Edits to a nanobody directed at a TusA family sulfurtransferase

The target is a TusA family sulfurtransferase from Candidatus Bipolaricaulota, or possibly one domain of it. The site is a mostly helical surface with an adjoining loop.

Target sequence: MTRHHSSQKVLDLRGLKCPLTFVHLRLAFEEMNAGQLLRILIDDKLASVDVPKNAELEGHQVLSVKTLSDQLWEVCVRKAPFSDSPAS

Starting nanobody (VHH) sequence: QVQLVETGGGLVQAGGSLRLSCAASGNISRFNALGWYRQAPGKQRELVAAIASDGSTDYADSVQGRFTISRDNAKNAVYLQMNSLTPEDTAVYFCNAAREDPRDPSRFLDYWGQGTQVTVSS

Predicted complex (target, then binder):
């Protein structure tokens, strides 16, 4: 049986704390195309606040921040559409 | 600015060992995380091992039990002892030092070395 899966990339950051979370986040985005979705799993409360803020500071769009259970968060982010803008 | 320089790479037979060293031009005690990453041709850069300021460590599953990260604050150096090497360990190994920006915890600063090649022959 083959399950058709969306092209959404998953980044599992459980067990990690900032700034390692940010390093992994940047590495994941470097492999993605503009407009692609990233689903991020986090089990550290400080990271659940700071990871979506970091994504926004880097110009990406945070679509949702959900508490899935005690000490488990899911953050969904859309990679920014322009990485080659002449303005910057 | 902190510069990181990796040494200790080279060609080694499968089953062998290597010890990588990362020398920092500045005080490594100010970083929240020090780590080794690797990138094989055609693959993404991945975490190999990290050591936090509290001494806790994190290893990739593929290297757990074979590799050991350590730090020497007096020498401003980070080490990776690699034992029981296999051809799948062949990659460029990079040292990384990272810290949260003290003015904004959602920002971070990090520095990368230029990398050292490790080649494990069968």
């Amino acid at each position: 049986m083959t399950r058709h899966h969306s092209s959404q990339k998953v980044l599992d950051l459980r067990g990690l704390k900032c700034p390692l979370t940010f390093v992994h986040l940047r590495l994941a985005f470097e492999e993605m195309n503009a407009g692609q979705l990233l689903r991020i799993l986090i089990d550290d409360k400080l990271a659940s606040v700071d990871v979506p803020k970091n994504a926004e500071l880097e110009g990406h769009q945070v679509l949702s921040v959900k508490t899935l259970s005690d000490q488990l968060w899911e953050v969904c982010v859309r990679k920014a559409p322009f990485s080659d803008s002449p303005a910057s | 600015q902190v510069q990181l320089v990796e040494t200790g790479g080279g060609l080694v037979q499968a089953g062998g060992s290597l010890r990588l060293s990362c020398a920092a031009s500045g005080n490594i005690s100010r970083f929240n995380a020090l780590g080794w990453y690797r990138q094989a041709p055609g693959k993404q850069r991945e975490l190999v091992a990290a050591i936090a300021s509290d001494g806790s460590t994190d290893y990739a599953d593929s290297v757990q039990g074979r590799f050991t990260i350590s730090r020497d604050n007096a020498k401003n150096a980070v080490y990776l002892q690699m034992n029981s090497l296999t051809p799948e360990d062949t990659a460029v190994y990079f040292c990384n030092a990272a810290r949260e920006d003290p003015r904004d915890p959602s920002r971070f600063l990090d520095y990368w070395g230029q990398g050292t090649q490790v080649t494990v022959s069968s």

At the site, the target's nonpolar Pro19, Leu20, Phe22, Val23 and Leu27 lie among polar and charged residues, including His24, Arg26, Asp50 and Lys53. Numbering is sequential along each chain and follows no antibody scheme. All structures and binding effects are computed, not measured, and reflect a structure prediction model's assessment of the interface. Each round edits the incumbent, meaning the best binder so far, and is judged against it.

Round 1 makes D104Q and D110S in the binder's CDR3 loop, where Asp104 grazes target Leu57 and Asp110 forms a salt bridge with target Arg26. Predicted binding is essentially unchanged, and the incumbent stays. In a shifted pose, Gln104 remains peripheral, while Ser110 hydrogen-bonds to Arg26, which may compensate for the lost charge pair.

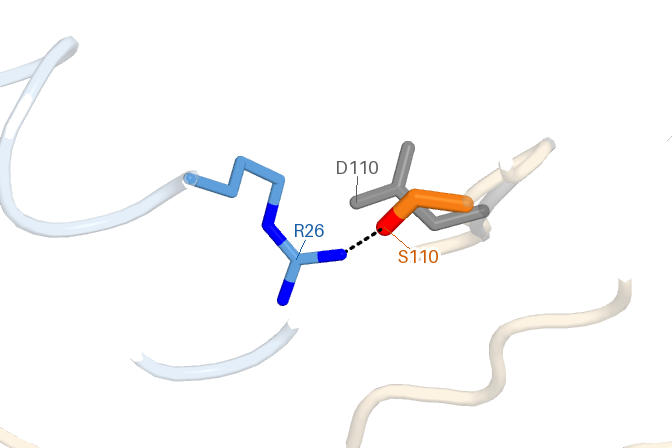
D110S beside target Arg26, with the old binder laid onto the new pose, the old side chain gray, the new one orange and the target blue. Here and below, any dashes link polar atoms that lie close in one sampled model; a bond that most other predictions lack is treated as absent in the text.

Round 2 combines R99L and E100P in CDR3. Arg99 brushes target Pro19, while Glu100 rests against target Cys18 and Pro19, near the like-charged Asp50. The result is a large predicted loss. The variant cannot be placed reliably; proline may distort the loop enough to outweigh any relief of charge repulsion.

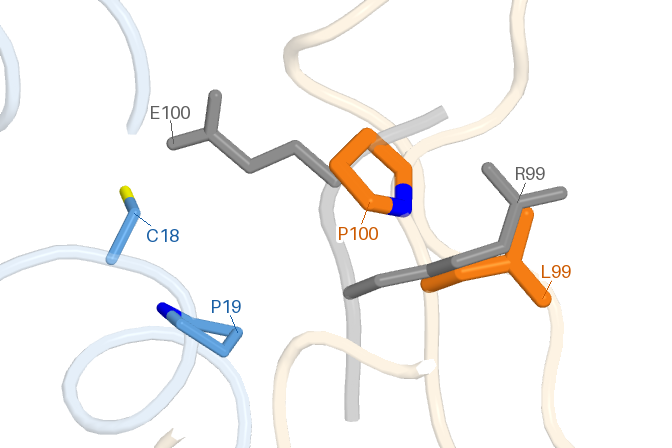
R99L and E100P with target Cys18 and Pro19.

Round 3 pairs R99E with E100P, replacing the same two neighbors of target Pro19. It scores below the incumbent, again without a dependable pose. The shared proline is a plausible cause of both losses, although neither round separates it from the removal of binder Arg99.

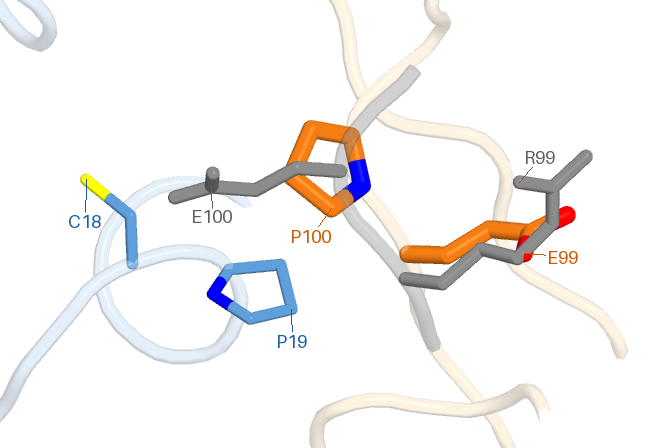
R99E and E100P, laid onto the incumbent's pose, with target Cys18 and Pro19.

Round 4 makes D58S in CDR2, where Asp58 lies against target Leu16. The edit is predicted to diminish binding. Its contacts are uncertain, but serine may be too short to support this edge of the interface.

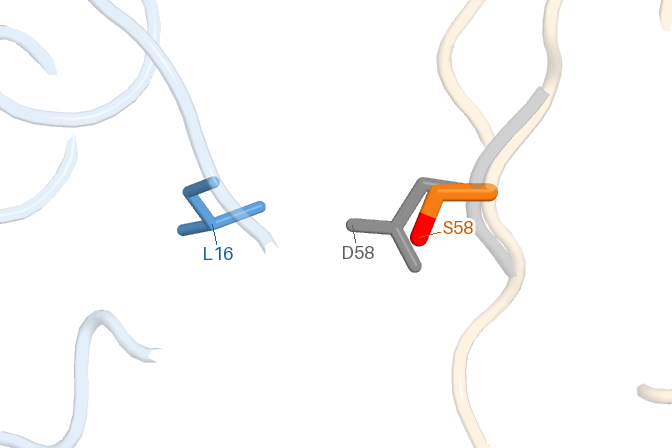
D58S, laid onto the incumbent's pose, beside target Leu16.

Round 5 tests D110Q, exchanging the salt-bridge partner of target Arg26 for a longer, neutral amide. It comes out far behind in the prediction, with no trustworthy placement. Lost charge alone seems an insufficient explanation, because serine was tolerated in round 1; glutamine may fit the space poorly.

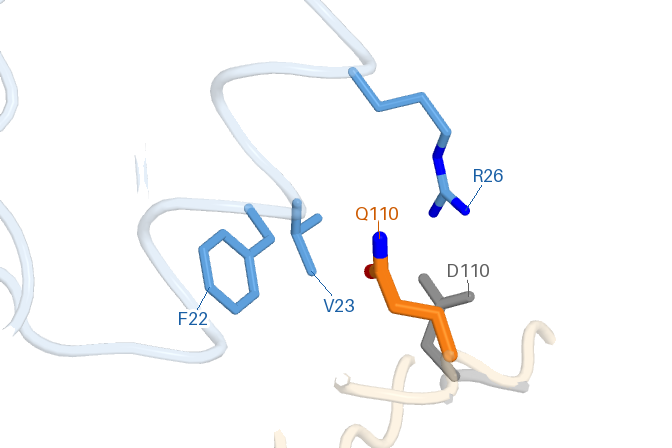
D110Q, laid onto the incumbent's pose, with target Phe22, Val23 and Arg26.

Round 6 introduces S106N in CDR3. Ser106 touches target Asp50 and Lys53 and makes a backbone hydrogen bond to target Asn54. The prediction is about level, so the edit is not kept. The pose shifts and Asn106 loses Asp50, but the other two interactions persist and apparently suffice.

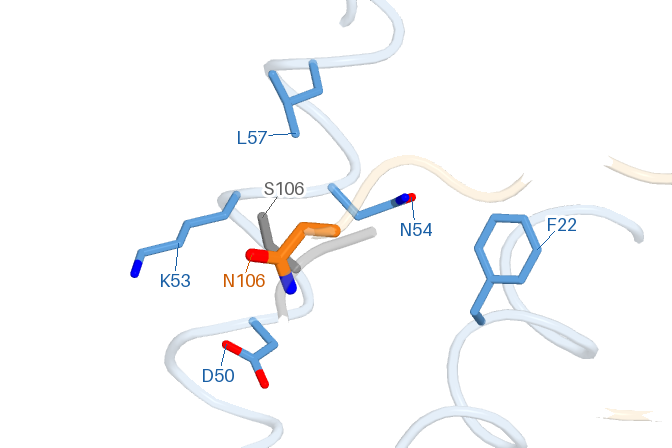
S106N with target Phe22, Asp50, Lys53, Asn54 and Leu57.

Round 7 repeats S106N and adds D58W at the binder's contact with target Leu16. The pair is predicted to bind much more weakly, and its position is unresolved. Since S106N alone was neutral, suspicion falls on tryptophan, which may be too bulky beside the target loop.

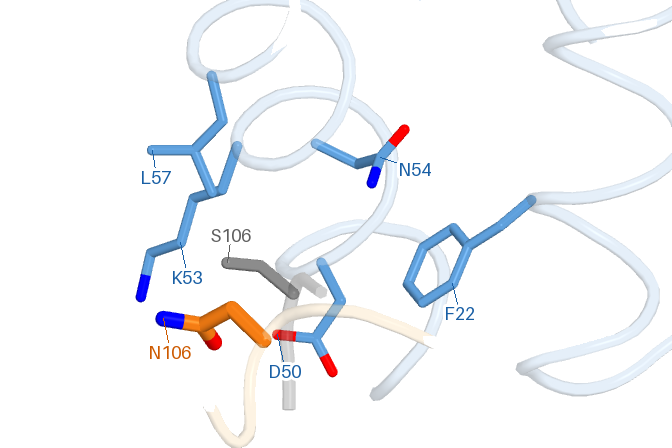
S106N, laid onto the incumbent's pose, near target Asp50, Lys53 and Asn54.

Round 8 joins F108L to D110Q. In CDR3, Phe108 contacts target Pro19, Phe22, Val23 and Arg26, while Asp110 pairs with that arginine. The variant scores far below the incumbent and yields no reliable structure. Leucine offers less surface than an aromatic ring, but D110Q alone gave a large loss, so leucine's contribution is unknown.

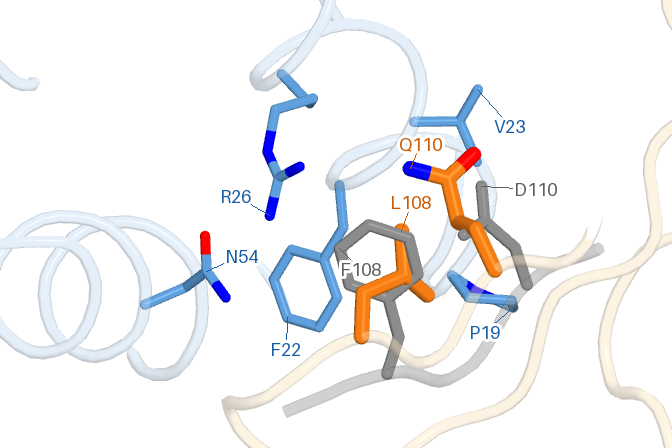
F108L and D110Q with target Pro19, Phe22, Val23 and Arg26.

Round 9 makes D104R and S106Q, replacing the aspartate that skims target Leu57 and the serine beside target Asp50, Lys53 and Asn54. Together they are predicted to boost binding, and the variant becomes the incumbent. Arg104 hydrogen-bonds to the backbone of target Ser88, and Gln106 hydrogen-bonds to Asp50 while retaining Lys53 and Asn54. The pose shifts, and binder Tyr37 gains a hydrogen bond to target Arg26. The longer side chains probably help by reaching new polar partners, though neither can be credited alone.

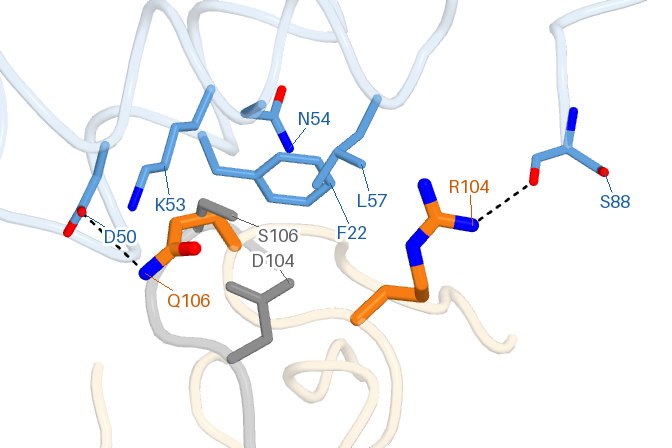
D104R and S106Q with target Asp50, Lys53, Asn54, Leu57 and Ser88.

Round 10 tries P105L and D110S in CDR3. Pro105 has only slight contact with target Leu57, and Asp110 still pairs with target Arg26. A predicted loss follows, with no well-defined pose. Given the earlier tolerance of Ser110, removing a proline that shapes the loop may be responsible, although the surrounding sequence now differs.

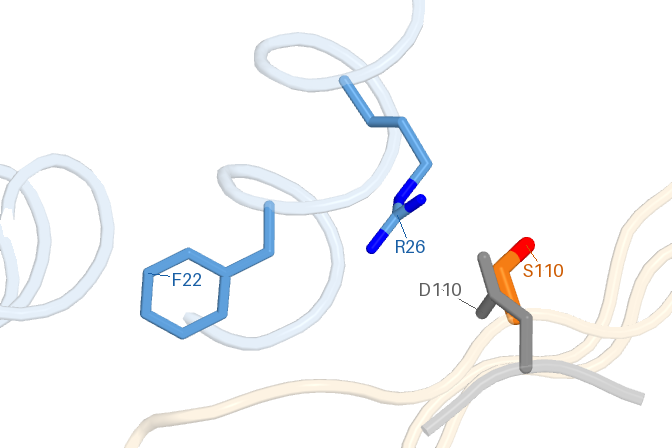
D110S with target Phe22 and Arg26.

Round 11 combines F108M and D110Y. Binder Phe108 now lies against target Pro19 and Phe22, and Asp110 bridges to target Arg26. The variant comes out behind in the prediction. Met108 keeps only Phe22, while Tyr110 leans on Arg26 and hydrogen-bonds to the Phe22 backbone. These contacts apparently do not make up for reduced Pro19 packing and the missing salt bridge.

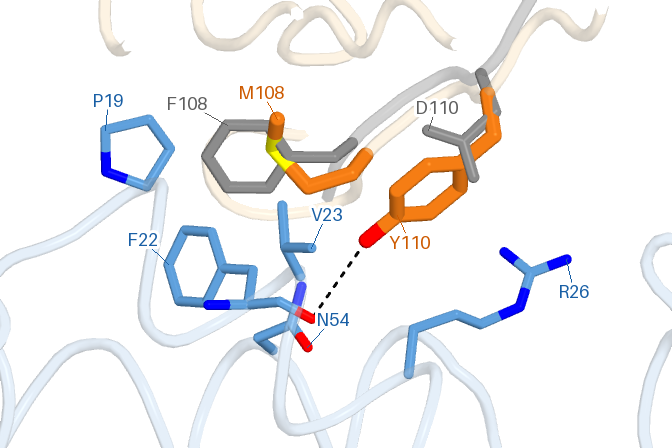
F108M and D110Y with target Pro19, Phe22, Val23 and Arg26.

Round 12 makes F108V alone, replacing the ring that spans target Pro19 and Phe22. It is predicted to bind more weakly. Val108 touches only Phe22, and the shifted pose loses the hydrogen bond from binder Tyr37 to target Arg26. As with methionine, a smaller nonpolar side chain seems unable to cover the whole patch.

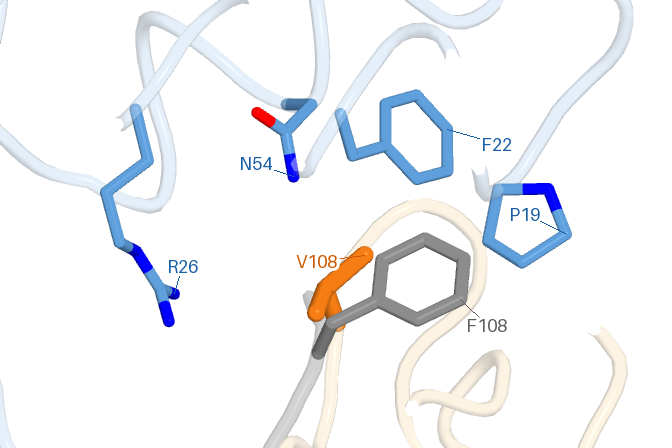
F108V with target Pro19, Phe22, Arg26 and Asn54.

Round 13 introduces A52F and D58N in CDR2. Ala52 touches target Pro19 and Leu20, while Asp58 contacts target Leu16 and now hydrogen-bonds to target His24. The pair gives a predicted gain and is carried forward. Phe52 lies against target Lys17 and Leu20, whereas Asn58 only grazes target Gly15 and Leu16. As the pose shifts, binder Tyr37 moves its hydrogen bond from target Arg26 to His24. The ring's added nonpolar surface is a likely contributor, but the edits are not tested separately.

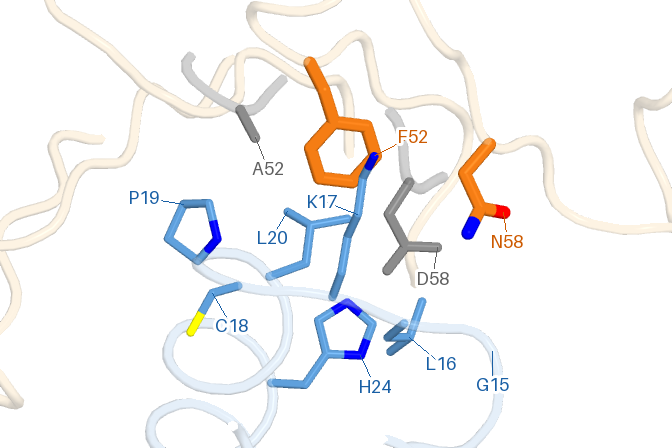
A52F and D58N with target Gly15 through Leu20 and His24.

Round 14 makes A50I in CDR2 and R107G in CDR3, at residues touching target Leu20 and Leu57, respectively. The edits are predicted to diminish binding sharply, and no convincing pose emerges. Isoleucine may crowd Leu20, glycine may loosen the loop, or both.

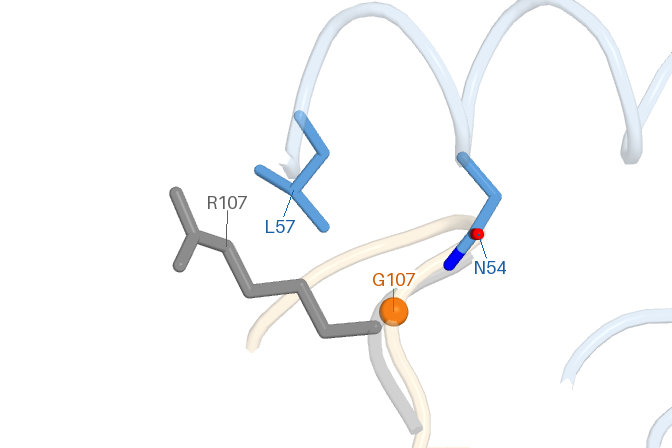
R107G with target Asn54 and Leu57.

Round 15 tests R107L and D110A, changing the binder's contact with target Leu57 and its salt bridge with target Arg26. The variant scores about level with the incumbent and is not adopted. Leu107 keeps the Leu57 contact, suggesting that nonpolar packing is enough there. Ala110 merely brushes target Val23, so the salt bridge appears dispensable in this combination.

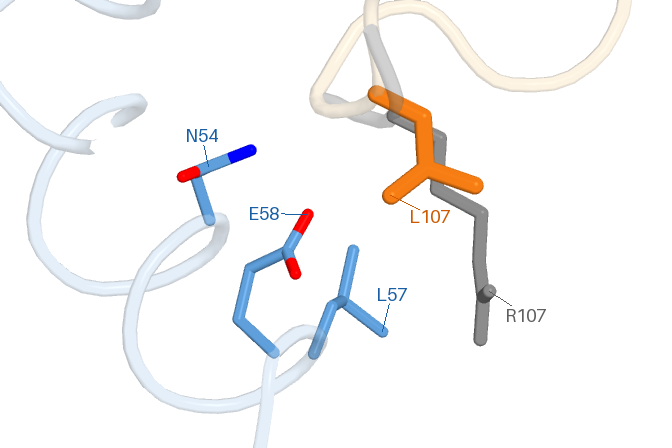
R107L with target Asn54, Leu57 and Glu58.

Round 16 pairs N32W in CDR1 with N58S. Asn32 rests on target Pro19, and Asn58 lightly touches target Gly15 and Leu16. The predicted loss is large. Trp32 finds no consistent partner, Ser58 stays marginal, and the displaced binder loses contacts with target Leu20 and Val23. Tryptophan may disturb the close fit, although serine at position 58 was also unfavorable in round 4.

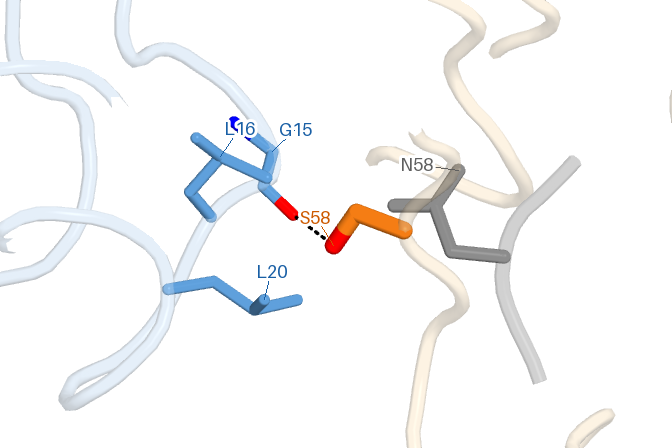
N58S with target Gly15, Leu16 and Leu20.

Round 17 makes F108W, enlarging the binder's ring against target Pro19 and Phe22. The variant is predicted to bind more tightly and becomes the incumbent. Trp108 retains both contacts, adds target Cys18 and hydrogen-bonds to target Asp50. Binder Gln106 gains a hydrogen bond to target Lys53 and loses its backbone bond to target Asn54. The indole probably suits this spot because it combines a broad aromatic face with an NH donor for the nearby carboxylate.

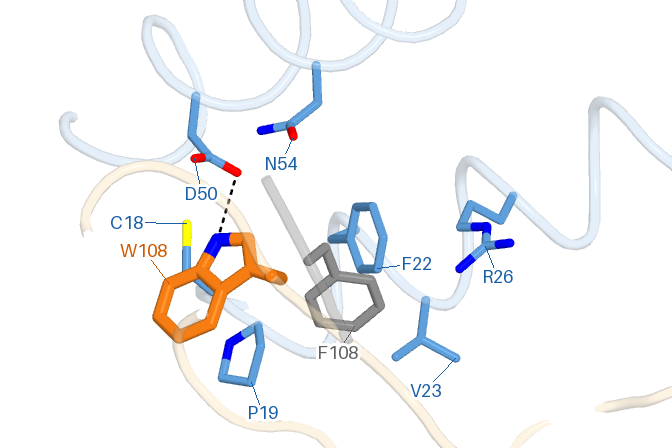
F108W with target Cys18, Pro19, Phe22 and Asp50.

The best design overall is that of round 17, carrying A52F, D58N, D104R, S106Q and F108W. It comes out far ahead of the starting nanobody in the prediction, and its interface is modelled with confidence.

Final sequence: QVQLVETGGGLVQAGGSLRLSCAASGNISRFNALGWYRQAPGKQRELVAAIFSDGSTNYADSVQGRFTISRDNAKNAVYLQMNSLTPEDTAVYFCNAAREDPRRPQRWLDYWGQGTQVTVSS

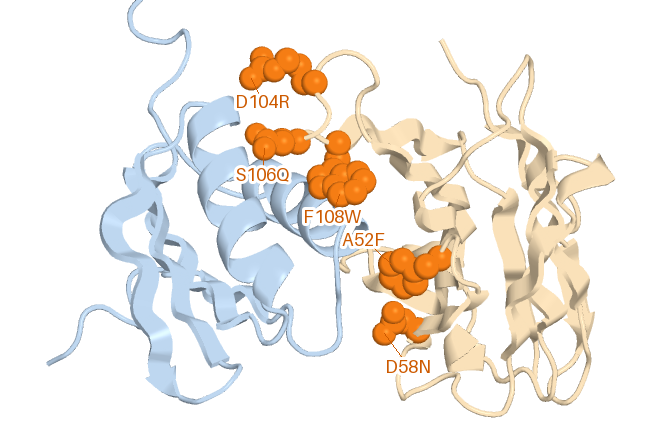
The final complex, with the target pale blue, the binder pale orange and the side chains that differ from the start as orange spheres.

The predictions favor a binder that covers the target's nonpolar helical surface with aromatic side chains and meets its rim with polar ones. The clearest preference is at binder position 108, where tryptophan outranks phenylalanine and valine falls behind. Phe52, introduced with Asn58, covers target Lys17, Pro19 and Leu20. The long polar side chains of binder Arg104 and Gln106 are likewise favored as a pair.

Unchanged binder residues complete the modelled interface. Asn32, Ala33, Ala50 and Ala98 fit around target Pro19 and Leu20, framework Tyr37 and Trp112 cover target Val23 and Leu27, and Asp54 and Ser56 bond to target Lys17. In the combinations tried, binder position 107 accepts arginine or leucine against target Leu57, and position 110 accepts aspartate, which pairs with target Arg26, or a small neutral residue.

The predictions argue against glutamine at binder position 110, serine at 58 and a smaller side chain at 108. With less certainty, because the edits came in pairs, they also disfavor added bulk at 32, 50 or 58 and changes to CDR3 backbone flexibility, namely proline at 100, loss of proline at 105 and glycine at 107.